The target is the Jacalin-type lectin domain-containing protein from Petromyces alliaceus; the sequence shown may be one domain of it.

Target sequence: MTAQTSLYFGDMIGGSTGTHHDLWDTNNNKPLTNLDLWYSEVTLQGKNYTILRGISVRWGTGPNDQKSAGHVTTYEAEPRTLRSSYSFATGEYIDWMDVYGANNGRADSLRFKASHFFAAGGSGGDKGVQLKDGKRRVLVGFRVRAGSDIDALGGVFV

Starting binder, a minibinder: MPTLAEELVDRAEALGGSIQALQADDDGNLVVLVATSDPSAAPISRLLIQPNVPDFTDEEERELWDEIQALKRERRARRAQ

Predicted complex (target, then binder):
Amino acid sequence: MTAQTSLYFGDMIGGSTGTHHDLWDTNNNKPLTNLDLWYSEVTLQGKNYTILRGISVRWGTGPNDQKSAGHVTTYEAEPRTLRSSYSFATGEYIDWMDVYGANNGRADSLRFKASHFFAAGGSGGDKGVQLKDGKRRVLVGFRVRAGSDIDALGGVFV
Amino acid sequence: MPTLAEELVDRAEALGGSIQALQADDDGNLVVLVATSDPSAAPISRLLIQPNVPDFTDEEERELWDEIQALKRERRARRAQ
Repeated sequence: MTAQTSLYFGDMIGGSTGTHHDLWDTNNNKPLTNLDLWYSEVTLQGKNYTILRGISVRWGTGPNDQKSAGHVTTYEAEPRTLRSSYSFATGEYIDWMDVYGANNGRADSLRFKASHFFAAGGSGGDKGVQLKDGKRRVLVGFRVRAGSDIDALGGVFV
Repeated sequence: MPTLAEELVDRAEALGGSIQALQADDDGNLVVLVATSDPSAAPISRLLIQPNVPDFTDEEERELWDEIQALKRERRARRAQ
């Protein structure tokens, strides 16, 4: 068994600012059990946009079985920063995943279909298809660029 | 007859907000999160669409989000004229 033969990297969608984070179990490539995504409206030059703020992934129940990037928060601290969650069943395939963003901007939204449909975020940017080879895959995490917000996002699959 | 995307955007605008998230639950309902910018209102409203919506193919679900986002951009542009 070789771990590297099963990894598929979706394109990084978004801008080049922020710092890079490998939000996946790099030791064992375990499938995700949970995903949390934070997003909020911001005002830039008098216009309102919804941007991705933070992301958290989990592949187990222990304190070291998770990673986060960007701005992760609570309703009590920031009621206007929204959170969407997805819980994955064992062996659940991703049928498709898209990240929207612009290379001179940010990642704006994430959508996918597994057993259920998930979509969250703003209407900006261009569609970045994550699974381009026509194969369903299991999500293990994301490659992320982040600072105070999510600057770029790309899926990591097996 | 309006598409599902048009109906959802219309209902969100009637609440004074915009669609920010879309997710199916375990019962087959479509949960739509609508955020409002009005500081005097609750920041989130939920729309729950009952499961009498036909099963979507993967492509139809993917197109639903695309259509919703396109409608949001289109209507925002018309209001700015």

Every structure, contact and outcome described here was computed by structure prediction; none was measured.

### Design 1: positions 41 and 69

Aspartate in place of Ala41 together with tyrosine in place of Gln69 likely made the binder, relative to the starting design, a looser one, so the start remained the running best. In the start, the backbone of loop residue Ala41 hydrogen-bonded to the target's Arg80. Gln69, on the second helix, used its side chain to hydrogen-bond to the backbone of the target's Gly122 and rested against Ser123. Neither new residue was placed reliably, so its contacts can't be read. Tyrosine's bulk and lost amide may suit the glycines poorly, but the pair doesn't show which replacement did the harm.

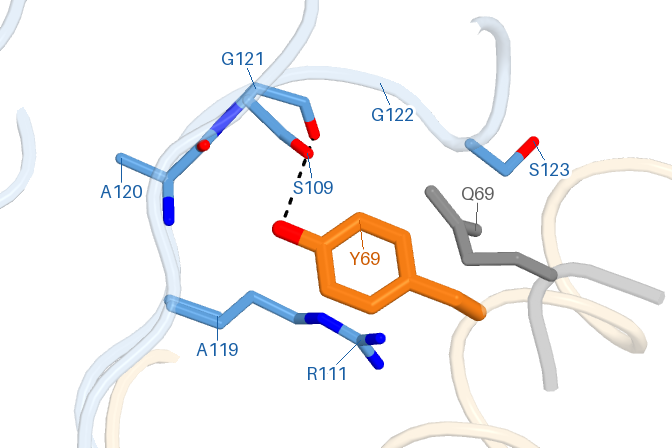
Tyrosine in place of the binder's Gln69, near the target's Gly121, Gly122 and Ser123; the old side chain is gray, the new one orange and the target blue. Only one of the repeated predictions is pictured each time, with dashes for its possible hydrogen bonds; the discussion ignores those that don't recur across predictions.

### Design 2: position 44

The replacement of Ile44 with tyrosine was predicted to boost affinity for the target, and it became the running best. Position 44 lies on the binder's third strand, where isoleucine had packed against the target's Leu82. Tyrosine kept that contact, and the binder's Leu33 now also packed against the target's Tyr39 and Leu82. The likely reason is that a larger, aromatic side chain covers more of this greasy patch.

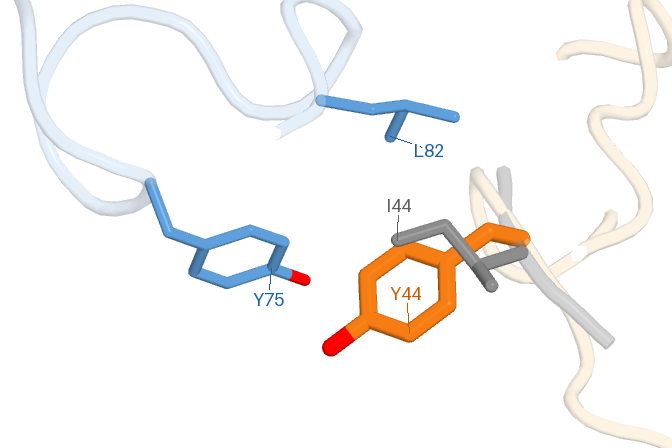
Tyrosine in place of the binder's Ile44, beside the target's Tyr75 and Leu82.

### Design 3: position 61

With asparagine in place of Glu61, the predicted association with the target seemed to deteriorate, and the running best stood. Glu61, on the second helix, had formed a salt bridge with the target's Lys113 and packed on Lys113 and Phe117. Asparagine kept only the contact with Phe117. Elsewhere, the binder's Pro43 gained a contact with Tyr75, while Asp66 lost a salt bridge with Lys127. Asparagine probably falls between two stools here: it has no charge to offer the lysine and little greasy surface to offer the phenylalanine.

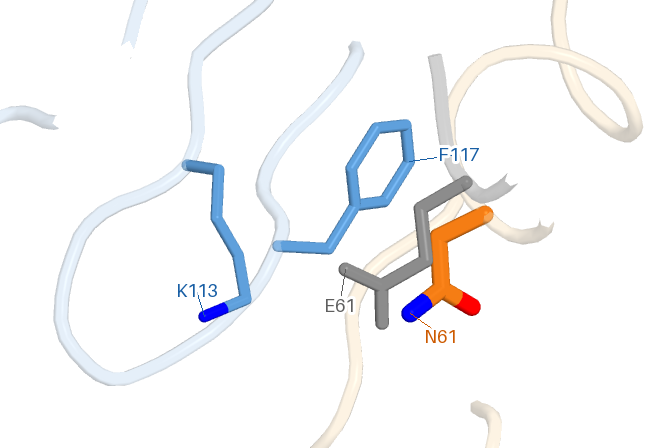
Asparagine in place of the binder's Glu61, facing the target's Lys113 and Phe117.

### Design 4: position 39

Tryptophan in place of Pro39 was worth a look, because it was predicted to impair binding to the target; the running best was kept. Pro39 sits in a loop and had only grazed the target's Arg80. Tryptophan packed against that arginine, yet the backbone hydrogen bond from neighboring Asp38 to Arg80 disappeared, as did Asp26's hydrogen bond to His116. The large ring may have disturbed the loop around it, costing more than its own contact returned.

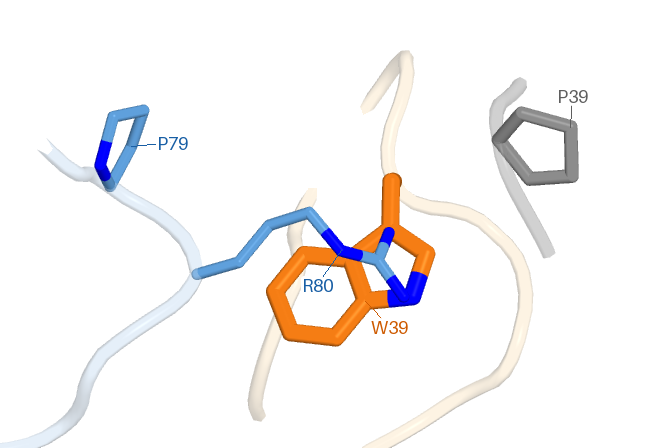
Tryptophan in place of the binder's Pro39, near the target's Pro79 and Arg80.

### Design 5: positions 24 and 35

After glutamate replaced Ala24 and leucine replaced Ala35, the binder was predicted to bind tighter, and this design became the running best. Ala24, on the first strand, had offered only backbone pairing with the target's Phe117. Glu24 kept that pairing and added a salt bridge with Lys113, packing on His116 and Phe117, and a side-chain hydrogen bond to Phe117's backbone. Leu35, on the second strand, packed on Glu41, Arg80 and Leu82, where alanine had hardly reached. Some contacts were lost: Ser18 with Glu41, Leu33 with Tyr39, and Asp38's backbone with Arg80. An acid near a lysine and a larger greasy side chain near Leu82 both make sense, but their shares can't be separated.

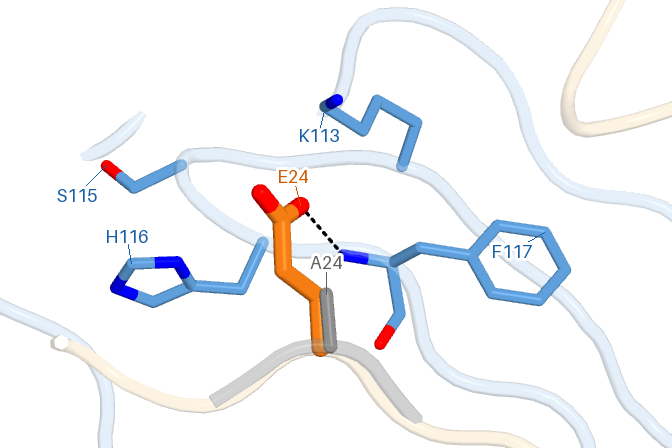
Glutamate in place of the binder's Ala24, near the target's Lys113, His116 and Phe117.

### Design 6: position 61

Leucine in place of Glu61 likely made the binder, relative to the running best, a tighter one, and it was carried forward. The salt bridge from Glu61 to the target's Lys113 was gone, and so was the one from Glu24. Leu61 still packed on Phe117, joined there by the binder's Trp65, while Asp58 now packed on Lys113. Trp65 gave up its contact with Arg111, and Asp66 its hydrogen bond to Tyr100. The likely reason is that a greasy side chain suits Phe117 better than a charged one, or than the polar asparagine tried earlier.

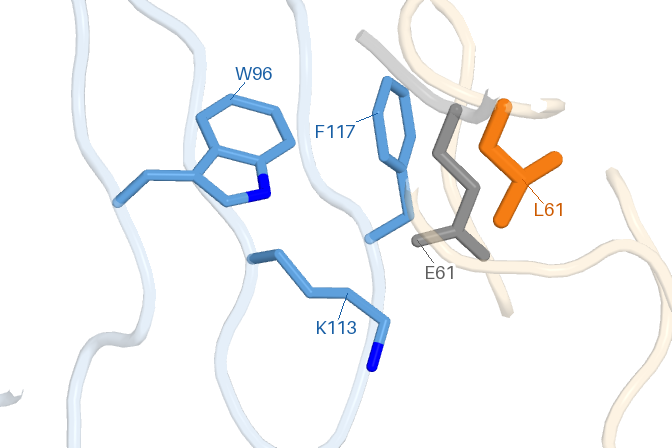
Leucine in place of the binder's Glu61, near the target's Trp96, Lys113 and Phe117.

### Design 7: position 24

The replacement of Glu24 with arginine was predicted to compromise affinity for the target severely, and the running best stayed in place. Glu24 had packed on His116 and Phe117 and hydrogen-bonded to Phe117's backbone. Arg24 held no lasting contact with the target. Next door, Gln23 lost its hydrogen bond to Ser85's backbone and its packing on Phe118, though Lys72 gained a contact with Ser123. Swapping a negative charge for a positive one close to the target's Lys113 probably pushes this strand away.

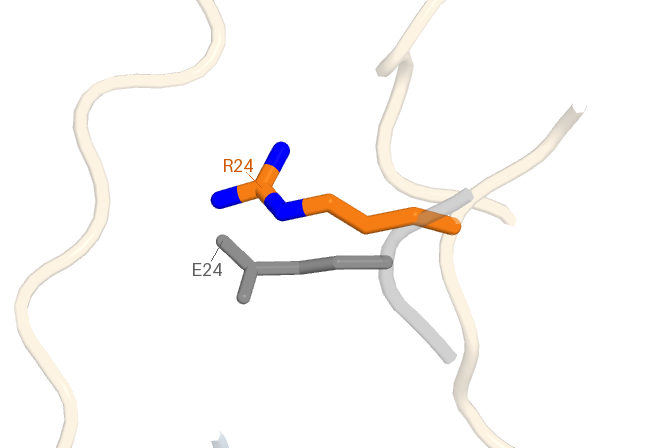
Arginine in place of the binder's Glu24, with the old binder laid onto the new pose and no target residue close enough to be drawn.

### Design 8: positions 22 and 24

With methionine in place of Leu22 and leucine in place of Glu24, the predicted association with the target seemed to deteriorate, leaving the running best unchanged. Met22 reproduced the contacts of Leu22: packing on the target's Phe117 and backbone pairing with Ala119. Leu24 kept its backbone pairing and its packing on Phe117, but lost the contact with His116 and the side-chain hydrogen bond to Phe117's backbone. Gln20 also lost Thr50, and Trp65 lost Ala120. Leucine's inability to hydrogen-bond is a plausible cause, though methionine's part remains unknown.

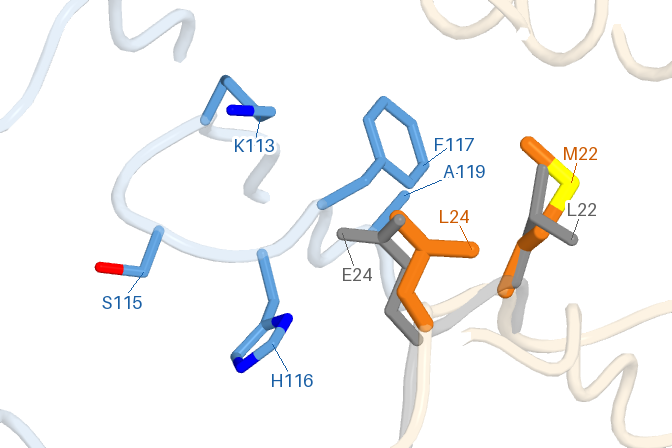
Methionine in place of the binder's Leu22 and leucine in place of Glu24, near the target's His116, Phe117 and Ala119.

### Design 9: position 20

Leucine in place of Gln20 was worth a look, because it was predicted to impair binding to the target badly; the running best held. Gln20, on the first strand, had packed on Tyr39, Thr50 and Leu82, hydrogen-bonded to Thr50 and paired through its backbone with Gly121. Leucine kept everything but the hydrogen bond to Thr50. Gains on the helix, including Asp66's hydrogen bond to Tyr100, didn't make up for it. Leucine probably keeps much of glutamine's bulk beside the threonine without its ability to hydrogen-bond.

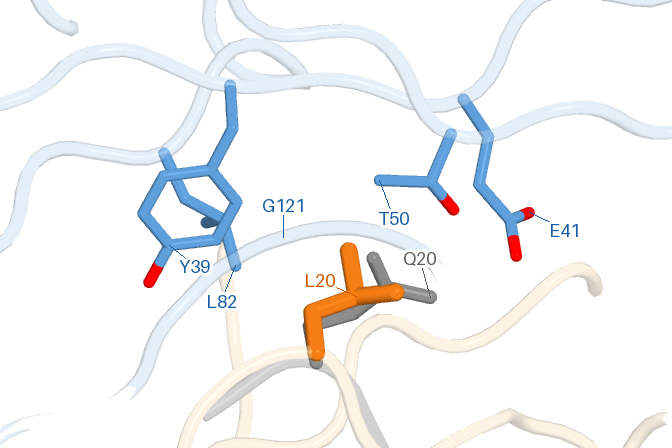
Leucine in place of the binder's Gln20, among the target's Tyr39, Thr50 and Leu82.

### Design 10: position 37

After threonine replaced Ser37, the binder was predicted to bind tighter, and it became the running best. This loop residue sat at the edge of the interface, with only a fleeting approach to the target's Arg80 before and after. The contacts don't explain the gain.

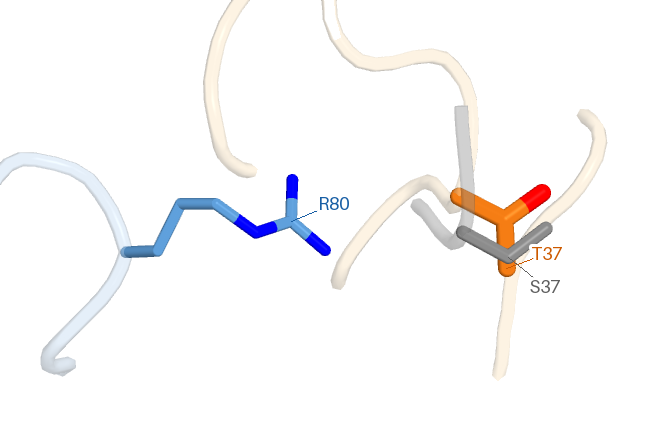
Threonine in place of the binder's Ser37, near the target's Arg80.

### Design 11: positions 23 and 62

Lysine in place of Gln23 together with glutamine in place of Arg62 likely made the binder, relative to the running best, a far looser one, and neither was kept. Gln23, on the first strand, had hydrogen-bonded through its side chain to Ser85's backbone and packed on Phe118. Arg62, on the second helix, had packed on Trp96 and Arg111, despite sharing the latter's positive charge. The new residues couldn't be placed with confidence, so the contacts give no reason, and the two effects can't be told apart.

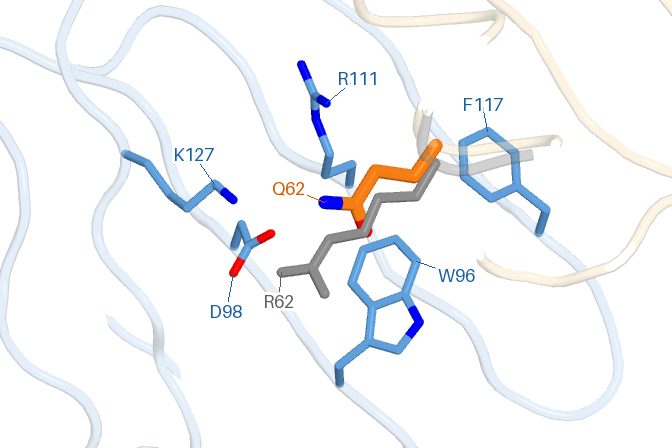
Glutamine in place of the binder's Arg62, near the target's Trp96, Asp98 and Arg111.

### Design 12: positions 19 and 52

The replacement of Ile19 with valine and Asn52 with glycine was predicted to boost affinity for the target, and the pair was carried forward. Neither position, on the first strand and in a loop respectively, held a steady contact with the target before or after. Elsewhere, Asp26 regained a hydrogen bond to His116, while Arg76 packed on Lys47 and hydrogen-bonded to Ser123. How such distant changes would produce these contacts is not clear.

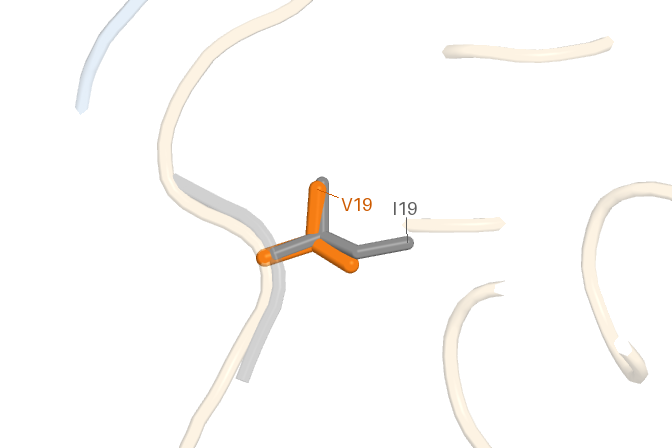
Valine in place of the binder's Ile19, with no target residue close enough to be drawn.

### Design 13: position 21

With glycine in place of Ala21, the predicted association with the target seemed to deteriorate sharply, and the running best remained. Ala21, on the first strand, had packed on the target's Ala120. Glycine made only marginal approaches to Tyr39, Ala119 and Ala120. At the far end of the binder, Arg76 lost Lys47 and Ser123, and Ala80 lost Lys47. The simplest reading is that glycine has no side chain to fill the space against the alanines.

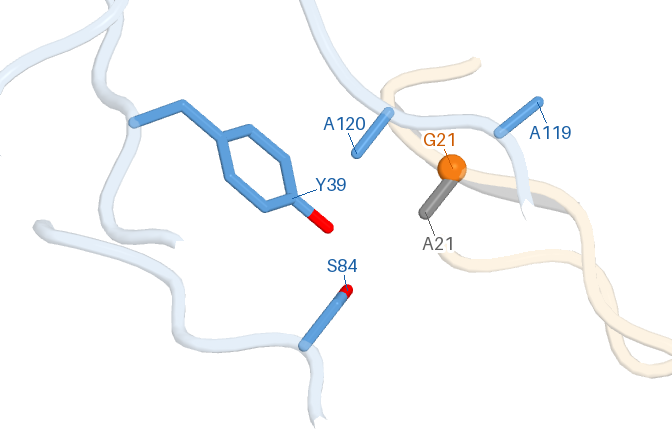
Glycine in place of the binder's Ala21, near the target's Tyr39, Ala119 and Ala120.

### Design 14: positions 22 and 73

Tryptophan in place of Leu22 along with methionine in place of Arg73 was worth a look, because it was predicted to impair binding to the target badly; the running best was retained. Trp22 packed on Phe117 and Ala119 and kept its backbone pairing. Arg73, on the second helix, had packed on Ser123 and hydrogen-bonded to its backbone; Met73 held nothing steadily. Hydrogen bonds from Ser18, Gln23 and Gln69 also vanished. Methionine can't replace arginine's hydrogen bond, which may matter, but tryptophan's bulk could be equally to blame.

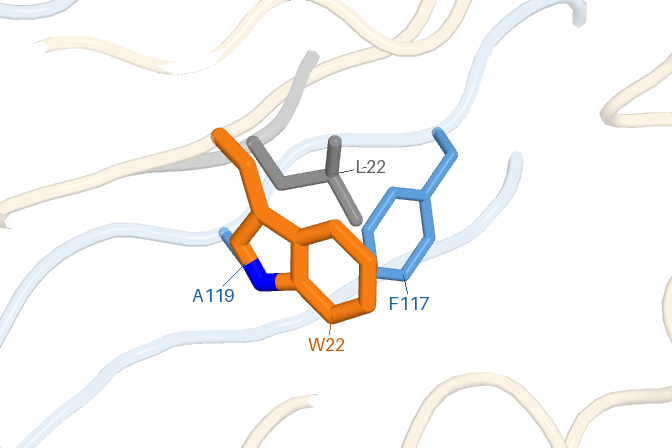
Tryptophan in place of the binder's Leu22, near the target's Phe117 and Ala119.

### Design 15: positions 22 and 24

After valine replaced Leu22 and phenylalanine replaced Glu24, the binder was predicted to bind far more loosely, and the running best was unchanged. Val22 kept the packing on Phe117 and the backbone pairing with Ala119. Phe24 still packed on His116 and Phe117, but the side-chain hydrogen bond to Phe117's backbone was gone. Ser18, Asp26 and Gln69 lost hydrogen bonds too, while Asp66 gained polar contacts with Tyr100 and Lys127. Phenylalanine offers grease but no polar group, a likely weakness here, though valine may have contributed.

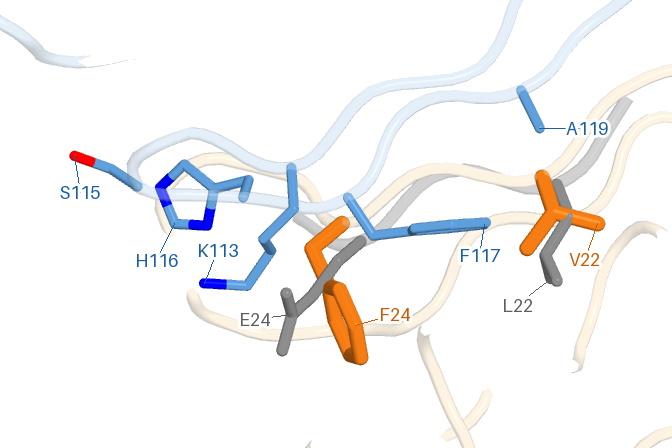
Valine in place of the binder's Leu22 and phenylalanine in place of Glu24, near the target's His116, Phe117 and Ala119.

### Design 16: position 66

Glutamate in place of Asp66 likely made the binder, relative to the running best, a far looser one, so aspartate stayed. Asp66, on the second helix, had formed a salt bridge with Arg111. Glutamate kept it and added a salt bridge with Lys127 and a hydrogen bond to Tyr100. Meanwhile, Arg76 lost Lys47 and Tyr49, and Ala80 lost Lys47. The local contacts would suggest the opposite outcome; perhaps the longer side chain shifts the helix at the expense of its far end.

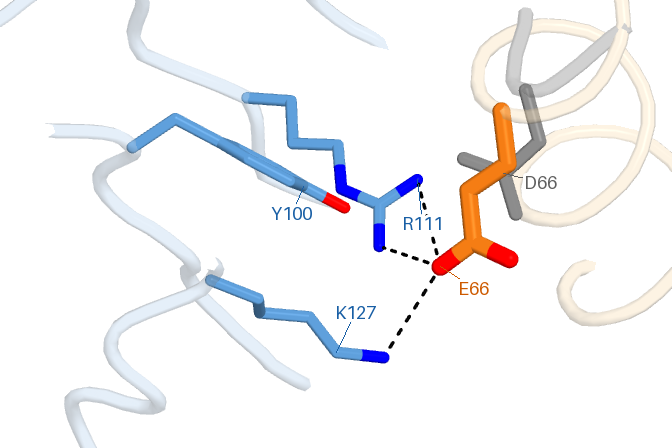
Glutamate in place of the binder's Asp66, near the target's Tyr100, Arg111 and Lys127.

### Design 17: positions 43 and 69

The replacement of Pro43 with tryptophan and Gln69 with asparagine was predicted to compromise affinity for the target severely, and neither was adopted. Pro43, in a loop, had packed on Tyr75, Pro79 and Arg80; Trp43 only skimmed Tyr75. Asn69 still touched Ser123 but lost the side-chain hydrogen bonds to the backbones of Gly121 and Gly122. Asparagine is shorter than glutamine and may not reach them, but tryptophan's share of the damage can't be separated.

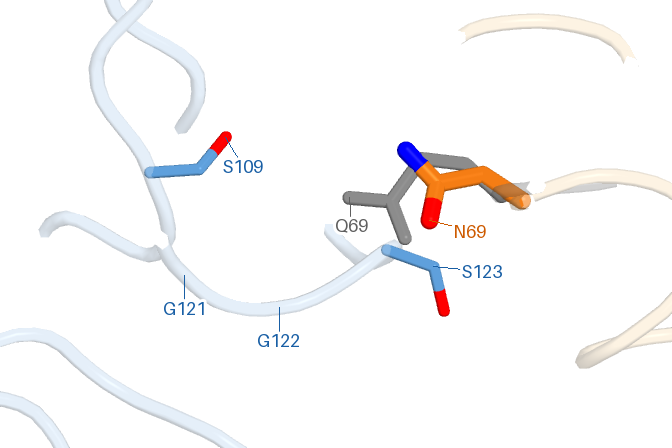
Asparagine in place of the binder's Gln69, near the target's Gly121, Gly122 and Ser123.

### Design 18: positions 20 and 42

With alanine in place of Gln20 and proline in place of Ala42, the predicted association with the target seemed to improve, and this design became the running best. Ala20 kept its packing on Tyr39 and its backbone pairing with Gly121, but gave up Thr50 and Leu82. Pro42, in a loop, came only marginally near Arg80. Around them, Ala21 and Leu35 now packed on Tyr39. Alanine's small size may let its neighbors settle there, whereas leucine had kept the bulk, but proline could also have helped.

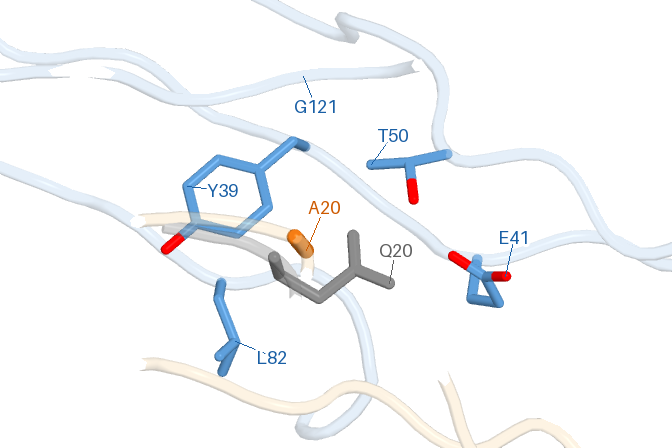
Alanine in place of the binder's Gln20, near the target's Tyr39, Thr50 and Leu82.

### Where the binder ended

The last design is the overall best, predicted to bind far more tightly than the start, through an interface that was modelled with confidence.

Final binder: MPTLAEELVDRAEALGGSVAALQEDDDGNLVVLVLTTDPSAPPYSRLLIQPGVPDFTDEELRELWDEIQALKRERRARRAQ

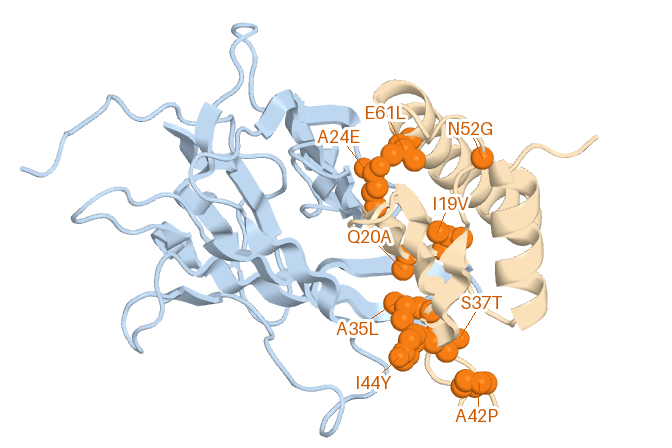
The whole final complex, with the target pale blue, the binder pale orange and the side chains that differ from the start shown as orange spheres.

### What this target wants from a binder

The predictions favor a first strand that pairs through its backbone with the target's Phe117, Ala119 and Gly121. Along it, position 21 needs a small side chain, but not glycine. Position 24 favors glutamate: arginine alone was far worse, and leucine and phenylalanine also fell short, though each came with a change at 22. At position 20, avoid leucine; alanine did well, but only alongside Pro42. Leu22 and Gln23 are best kept, on weaker evidence, since their replacements were always paired with others.

Around the target's Leu82, the predictions favor greasy or aromatic cover: tyrosine at 44 clearly, and leucine at 35 probably. In the nearby loops, keep Pro39 and, more tentatively, Pro43, rather than tryptophan.

On the second helix, position 61 wants a greasy side chain against Phe117, with leucine favored over glutamate and asparagine the weakest choice. Position 66 wants aspartate for Arg111, not the longer glutamate. Gln69 and Arg73 appear valuable for their side-chain hydrogen bonds to the backbone of the glycine-serine stretch at 121 to 123, although their replacements were never tested alone.

Finally, a new contact is no guarantee: tryptophan at 39 and glutamate at 66 both gained local contacts and were still predicted to bind worse.